# Mutating a nanobody against a Fusobacterium tetratricopeptide repeat family protein

Target sequence: MLLEEEKNSAVSFNIALCYLKSQKYETVLFYLEKALAEIKRNRSIEISKDNYPELLAFEEENEAYTKPMLYLTPLQFPDLAREQILRLMVDILFILEKKEDMYRVINSLKNKNYKNVKDKIKRS

Starting nanobody, numbered sequentially like the target: DVQLVESGGGSVQAGGSLRLSCAASGKTVSDLAMGWFRQAPGKEREGVAAGFGVLFITYYADSVKGRFTVSLDNAENTVYLQMNSLKPEDTALYYCAAGEWGSPELLKPENYKYWGQGTQVTVSS

Predicted structure:
């Protein structure tokens, strides 16, 4: 049973993670695009190397983008939720050998220094 | 409330190229799943290509991968199907379709609510 009133970017992202475990990569992309569309682009707190350099360096290296998204993340930190979705999209598009699409996603990231992104640029 | 008008069909020799256009009105194409379908005489309508989402990630039937490309023009509210290396078995009536974001099965015609009238593509050997 689906609960339509619980449409939230974290829900769609976490569904994508379930299909990722089954290696249903096109279905993963569908739910990542849905998660991206469900982000409300309200106010957000911006984290940058000018303000929080150690926090930004940690976020760039960690694997947390592949973990379940908290329900509150897209509501309170829509830019972080967007970046998490796009980071995972890069991995999936690389697996699917959709390199033109992958570079379009990389270009739309605010931060291009994430470890997984830099690794894909080096390997293409 | 969504109207779709296809154009660009015609006759071409095998190995040739055609570009189909689908002009949409009533809704912005970027808010929809947009698909191309085809139906040859005596056959069921089959999914050919689709595009979906904010970044318009594309999907293709195995029979057309590498030969066909779907793309989006937001300024013209139009979706295109570039068909290269055409084969006689590509001969069909081609339809543009649009649907809401409801299913990951983007090449199934039952997931699309709005349909164009179709444009004929004929590929001679």
């Amino acid at each position: 049973m689906l609960l339509e009133e619980e449409k939230n970017s974290a829900v769609s992202f976490n569904i994508a993670l379930c299909y990722l475990k089954s290696q249903k990569y096109e279905t993963v992309l569908f739910y990542l695009e849905k998660a991206l569309a469900e982000i409300k682009r309200n106010r957000s707190i911006e984290i940058s190397k000018d303000n929080y350099p150690e926090l930004l360096a940690f976020e760039e290296e960690n694997e947390a983008y592949t973990k379940p998204m908290l329900y509150l993340t897209p509501l309170q930190f829509p830019d972080l939720a967007r970046e998490q979705i796009l980071r995972l999209m890069v991995d999936i598009l690389f697996i699917l050998e959709k390199k033109e699409d992958m570079y379009r996603v990389i270009n739309s990231l605010k931060n291009k220094n994430y470890k997984n992104v830099k690794d894909k640029i080096k390997r293409s | 409330d969504v109207q779709l008008v296809e154009s660009g069909g015609g006759s071409v020799q095998a190995g040739g190229s055609l570009r189909l256009s689908c002009a949409a009105s009533g809704k912005t194409v970027s808010d929809l799943a947009m698909g191309w379908f085809r139906q040859a005489p005596g056959k069921e309508r089959e999914g050919v290509a689709a595009g979906f989402g904010v970044l318009f990630i594309t999907y293709y039937a195995d029979s057309v991968k590498g030969r066909f490309t779907v793309s989006l023009d937001n300024a013209e509210n139009t979706v295109y199907l570039q068909m290269n290396s055409l084969k006689p078995e590509d001969t069909a009536l081609y339809y543009c379709a649009a649907g809401e974001w409801g299913s990951p099965e983007l090449l199934k015609p039952e997931n699309y609510k709005y349909w164009g009238q179709g444009t004929q593509v004929t590929v001679s050997s």

Every structure and every verdict on binding here came from computation, not experiment.

## Trial 1: F56Q+P104F

With F56Q+P104F, the binder was predicted to rank far below the starting design, our first reference. In CDR2, F56 had made a backbone hydrogen bond to target E33, while P104 in CDR3 had rested against target T27 and F30. The variant had no reliable pose, so we could not tell which mutation was responsible.

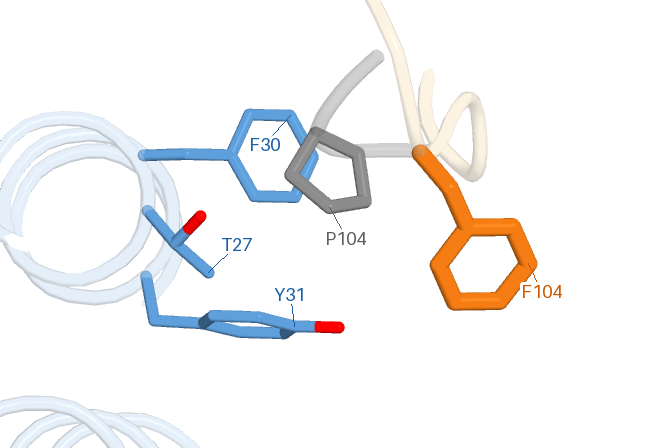
P104F overlaid on the reference pose near target T27, F30 and Y31, with the old side chain gray, the new one orange and target residues blue. Here and below, any dashes link polar atoms that lie close in one sampled model; the description keeps to bonds found in a majority of the models.

## Trial 2: G53L+Y59H

After G53L+Y59H, predicted affinity held about level, and the reference stayed. In CDR2, L53 found no lasting contact, and H59 only grazed target E26, where tyrosine had packed. Binder V54 and L55 lost their backbone bonds to target E33, but binder T58 gained hydrogen bonds to target D101. Perhaps those changes offset each other.

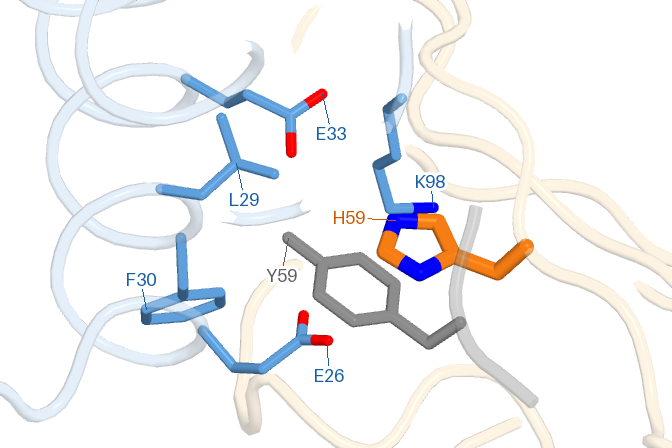
Y59H beside target E26, E33 and K98.

## Trial 3: F52A+G102N

Swapping in F52A+G102N gave a stronger predicted binder, which became the reference. Yet alanine gave up the CDR2 phenylalanine's packing against target F30 and E33, and N102 in CDR3 merely brushed F30, as glycine had.

The gains lay elsewhere. Binder T58 now bonded to target D101, and binder W101 made a backbone bond to target K34, although packing against target A37 and T27 was lost. Removing a bulky ring may have let the loops settle differently, but neither mutation was tested alone.

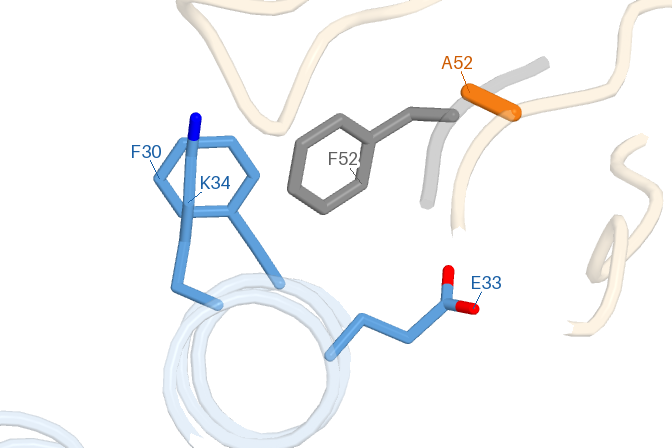
F52A beside target F30, E33 and K34.

## Trial 4: L55N+P104F

L55N+P104F was strongly unfavorable for predicted binding. In CDR2, N55 kept the backbone bonds to target E33 and R104 and added a hydrogen bond to E33, but lost leucine's contact with target L36. F104 reached target T27 and Y31 as well as F30. So extra contacts did not guarantee improvement. Putting an amide in a greasy site, or giving up proline's rigidity, may have cost more.

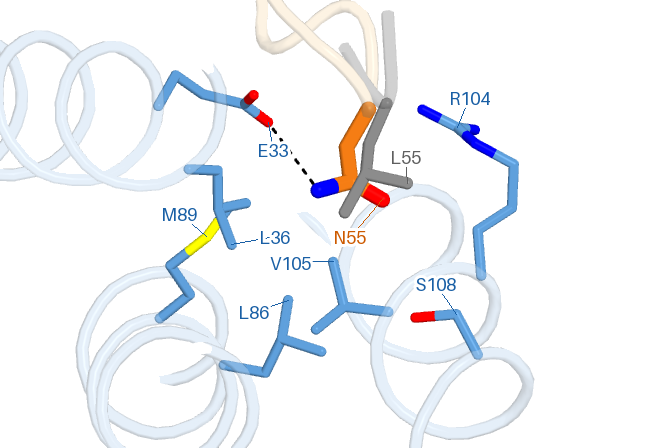
L55N among target E33, L36, R104 and V105.

## Trial 5: L55H+F56L

With L55H+F56L, the binder likely ranked below the reference. H55 bonded to target S108 but lost target L36 and the backbone bond to target E33, and binder V54 came away from target L36 and A37. L56 kept its predecessor's backbone bond to target R104. A polar ring at 55 plausibly suited this nonpolar patch less well than leucine.

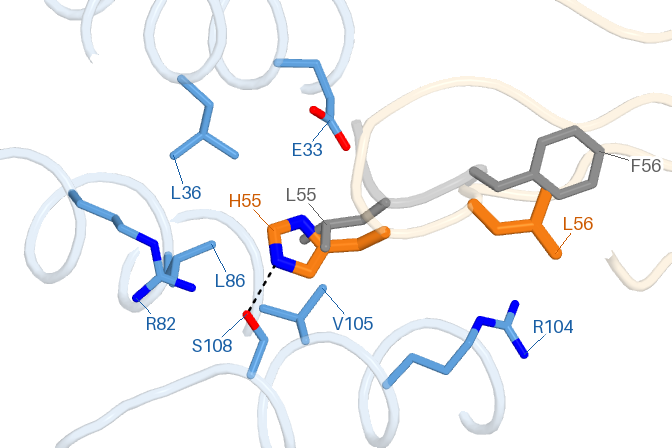
L55H+F56L near target E33, L36, R104 and S108.

## Trial 6: F56L+S103L

As a result of F56L+S103L, predicted affinity fell sharply, and no dependable pose emerged. F56 had bonded to target R104 through its backbone, and S103 in CDR3 had only skimmed target F30. Because F56L had still allowed a pose in the previous trial, suspicion fell on the larger, greasier residue at 103, though the case remained open.

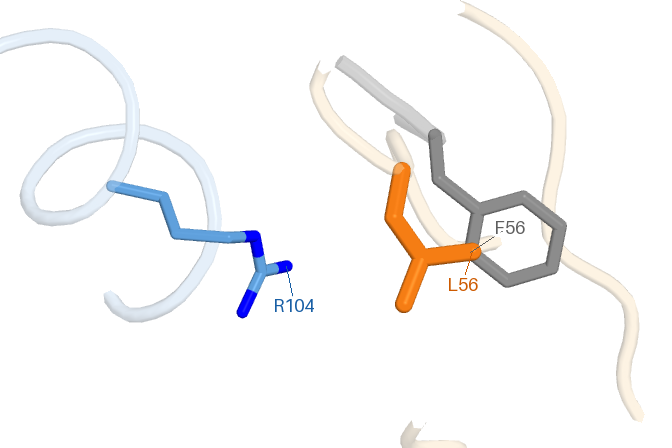
F56L beside target R104.

## Trial 7: V54N+W101L

Swapping in V54N+W101L left a weaker predicted binder. V54 in CDR2 had touched target L36 and A37 and made a backbone bond to target E33, whereas asparagine held no stable contact. W101 had spread across target F30, E33 and K34, while leucine only grazed F30 and K34. Both losses probably mattered, since an amide suits nonpolar neighbors poorly and leucine lacks tryptophan's broad face.

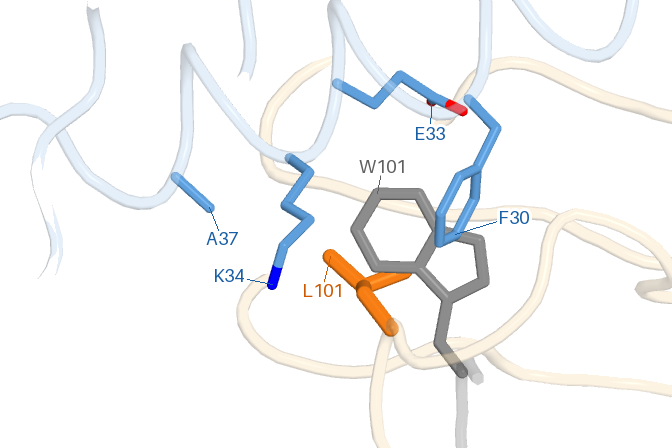
W101L against target F30, E33, K34 and A37.

## Trial 8: I57R+Y59E

I57R+Y59E was predicted to be highly unfavorable, and the binder could not be placed with confidence. I57 in CDR2 had nestled among target E33, M89, L93 and D101, and Y59 had lain against target E26 and K98. Arginine might have looked attractive near those acids, but it probably fitted badly beside methionine and leucine. Glutamate at 59 may also have been repelled by E26.

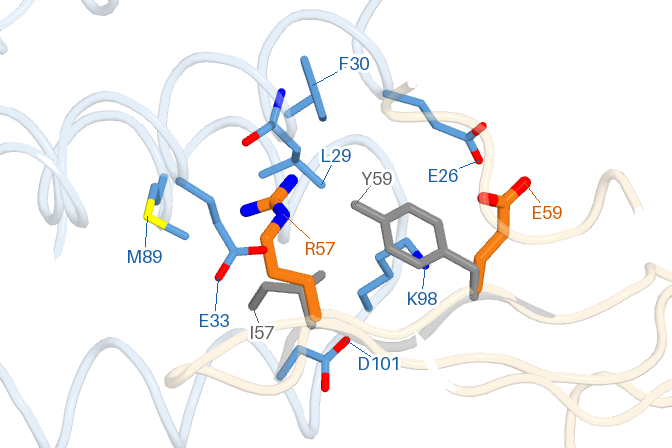
I57R+Y59E overlaid on the reference pose near target E26, E33, M89, K98 and D101.

## Trial 9: G53A+V54H

With G53A+V54H, the modelled binder ranked below the reference. A53 lost glycine's faint touch on target E33. H54 kept target A37 but gave up target L36 and the backbone bond to E33, and binder W101 lost its bond to target K34. Since even leucine at 53 had been tolerated in trial 2, histidine seemed the likelier cause.

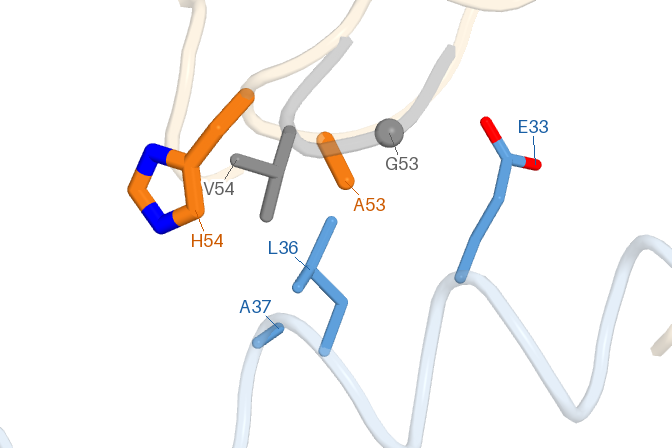
G53A+V54H beside target E33, L36 and A37.

## Trial 10: I57R+T58K

Following I57R+T58K, computed affinity dropped steeply, with no trustworthy pose. Again arginine replaced the isoleucine seated against target M89 and L93. T58 in CDR2 had made backbone bonds to target K98 and D101, with further hydrogen bonding to D101. Adding positive charge near that aspartate evidently did not make up for replacing two well-fitted residues.

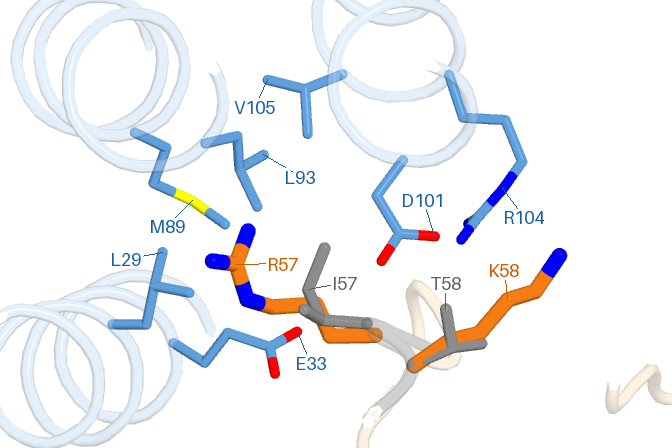
I57R+T58K overlaid on the reference pose near target E33, M89, L93 and D101.

## Trial 11: A52W+T58S

Swapping in A52W+T58S weakened predicted binding. W52 gained packing against target E33 and K34, but binder W101 lost its hold on K34, as though the tryptophans competed. S58 kept the backbone bond to target K98 and lost the bonds to target D101. Serine retains a hydroxyl, so either threonine's branching helped position it or the bulk at 52 shifted the loop.

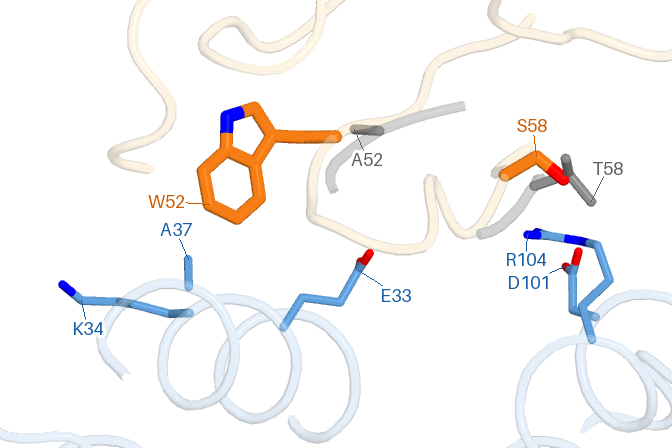
A52W+T58S near target E33, K34 and D101.

## Trial 12: F56E+T58Q

For predicted binding, F56E+T58Q was very unfavorable, and it yielded no convincing pose. F56 had bonded to target R104, and T58 to target K98 and D101. Glutamate could in principle pair with that arginine, but the original bond came from the backbone. Losing the ring, or lengthening the side chain at 58, may have disturbed the loop.

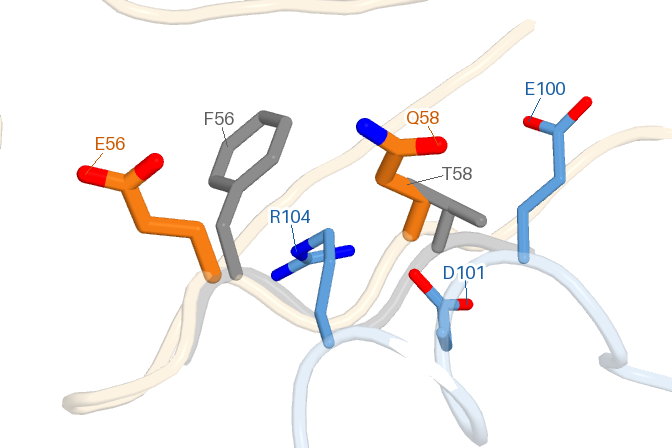
F56E+T58Q near target E100, D101 and R104.

## Trial 13: I57E+T58H

With I57E+T58H, the binder was expected to rank far below the reference, and its placement was uncertain. Glutamate would bring negative charge to isoleucine's site by target M89 and L93, flanked by the acidic E33 and D101. Histidine might also crowd the spot where threonine had bonded to D101. Either could explain the result.

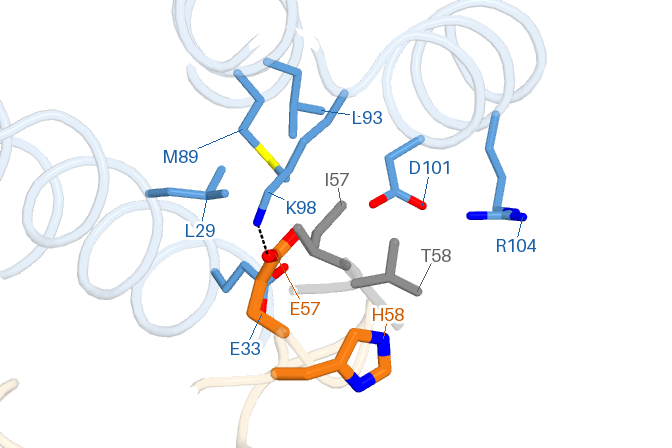
I57E+T58H overlaid on the reference pose near target E33, M89, L93 and D101.

## Trial 14: L55M+F56W

As a result of L55M+F56W, predicted affinity rose, and this design became the reference. M55 kept leucine's backbone bonds and its contacts with target L36 and V105, while also reaching target E33, L86, M89 and S108. Binder I57 let go of M89. W56 added a backbone bond to target E33 alongside the one to R104. Methionine's long, flexible, nonpolar chain probably filled the site better, although tryptophan's share could not be separated.

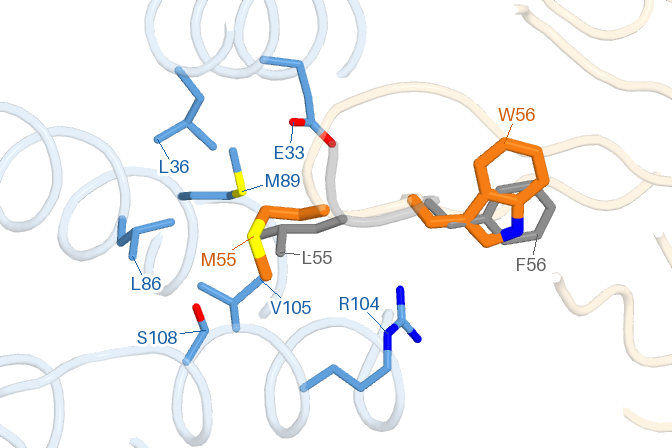
L55M+F56W among target E33, L36, L86, M89, R104, V105 and S108.

## Trial 15: V54P+M55G

Swapping in V54P+M55G produced a much weaker predicted binder, so the reference stayed. P54 still touched target L36 and A37, but proline has no backbone NH, and the bond to target E33 disappeared. G55 kept its backbone bonds to target E33 and R104 while losing all of methionine's packing. Binder I57 regained target M89, apparently too little compensation for the emptied site.

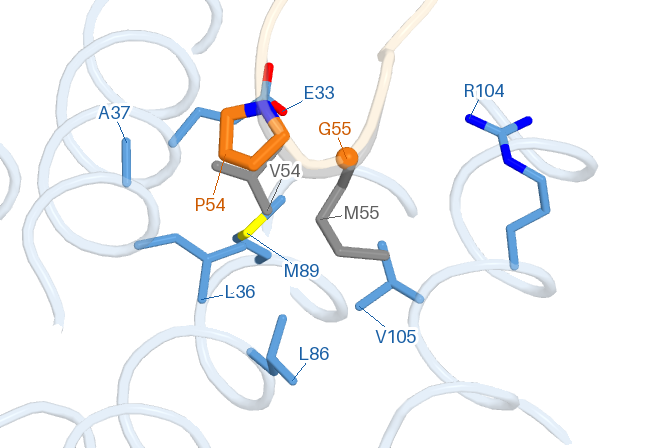
V54P+M55G near target E33, L36, A37, L86, M89 and V105.

## What this target wants from a binder

The best design carried F52A+G102N+L55M+F56W. It had a confidently modelled interface and was predicted to bind far better than the start.

Final sequence: DVQLVESGGGSVQAGGSLRLSCAASGKTVSDLAMGWFRQAPGKEREGVAAGAGVMWITYYADSVKGRFTVSLDNAENTVYLQMNSLKPEDTALYYCAAGEWNSPELLKPENYKYWGQGTQVTVSS

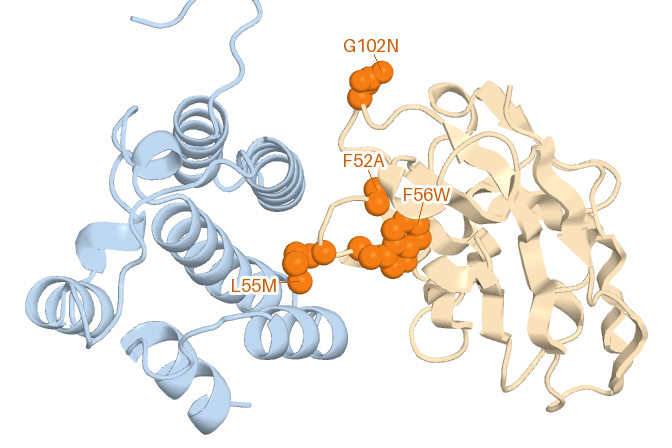
The final complex, with the target pale blue, the binder pale orange and side chains that differ from the start as orange spheres.

The predictions favored an interface carried by CDR2 positions 54 to 59, whose backbone bonded to target E33, R104, K98 and D101. They favored valine at 54 against target L36 and A37, a long nonpolar chain at 55 reaching target L86, M89 and V105, and an aromatic at 56. Isoleucine at 57 suited target L93, threonine at 58 suited target D101, and tyrosine at 59 lay against target E26 and K98. In CDR3, W101 and P104 covered the surface around target F30, and the best design paired small A52 with N102.

The predictions argued against polar residues at 54 or 55, proline at 54 with glycine at 55, charge at 57, longer side chains at 58 and phenylalanine at 104. Because all mutations came in pairs, these single-position preferences remained inferences.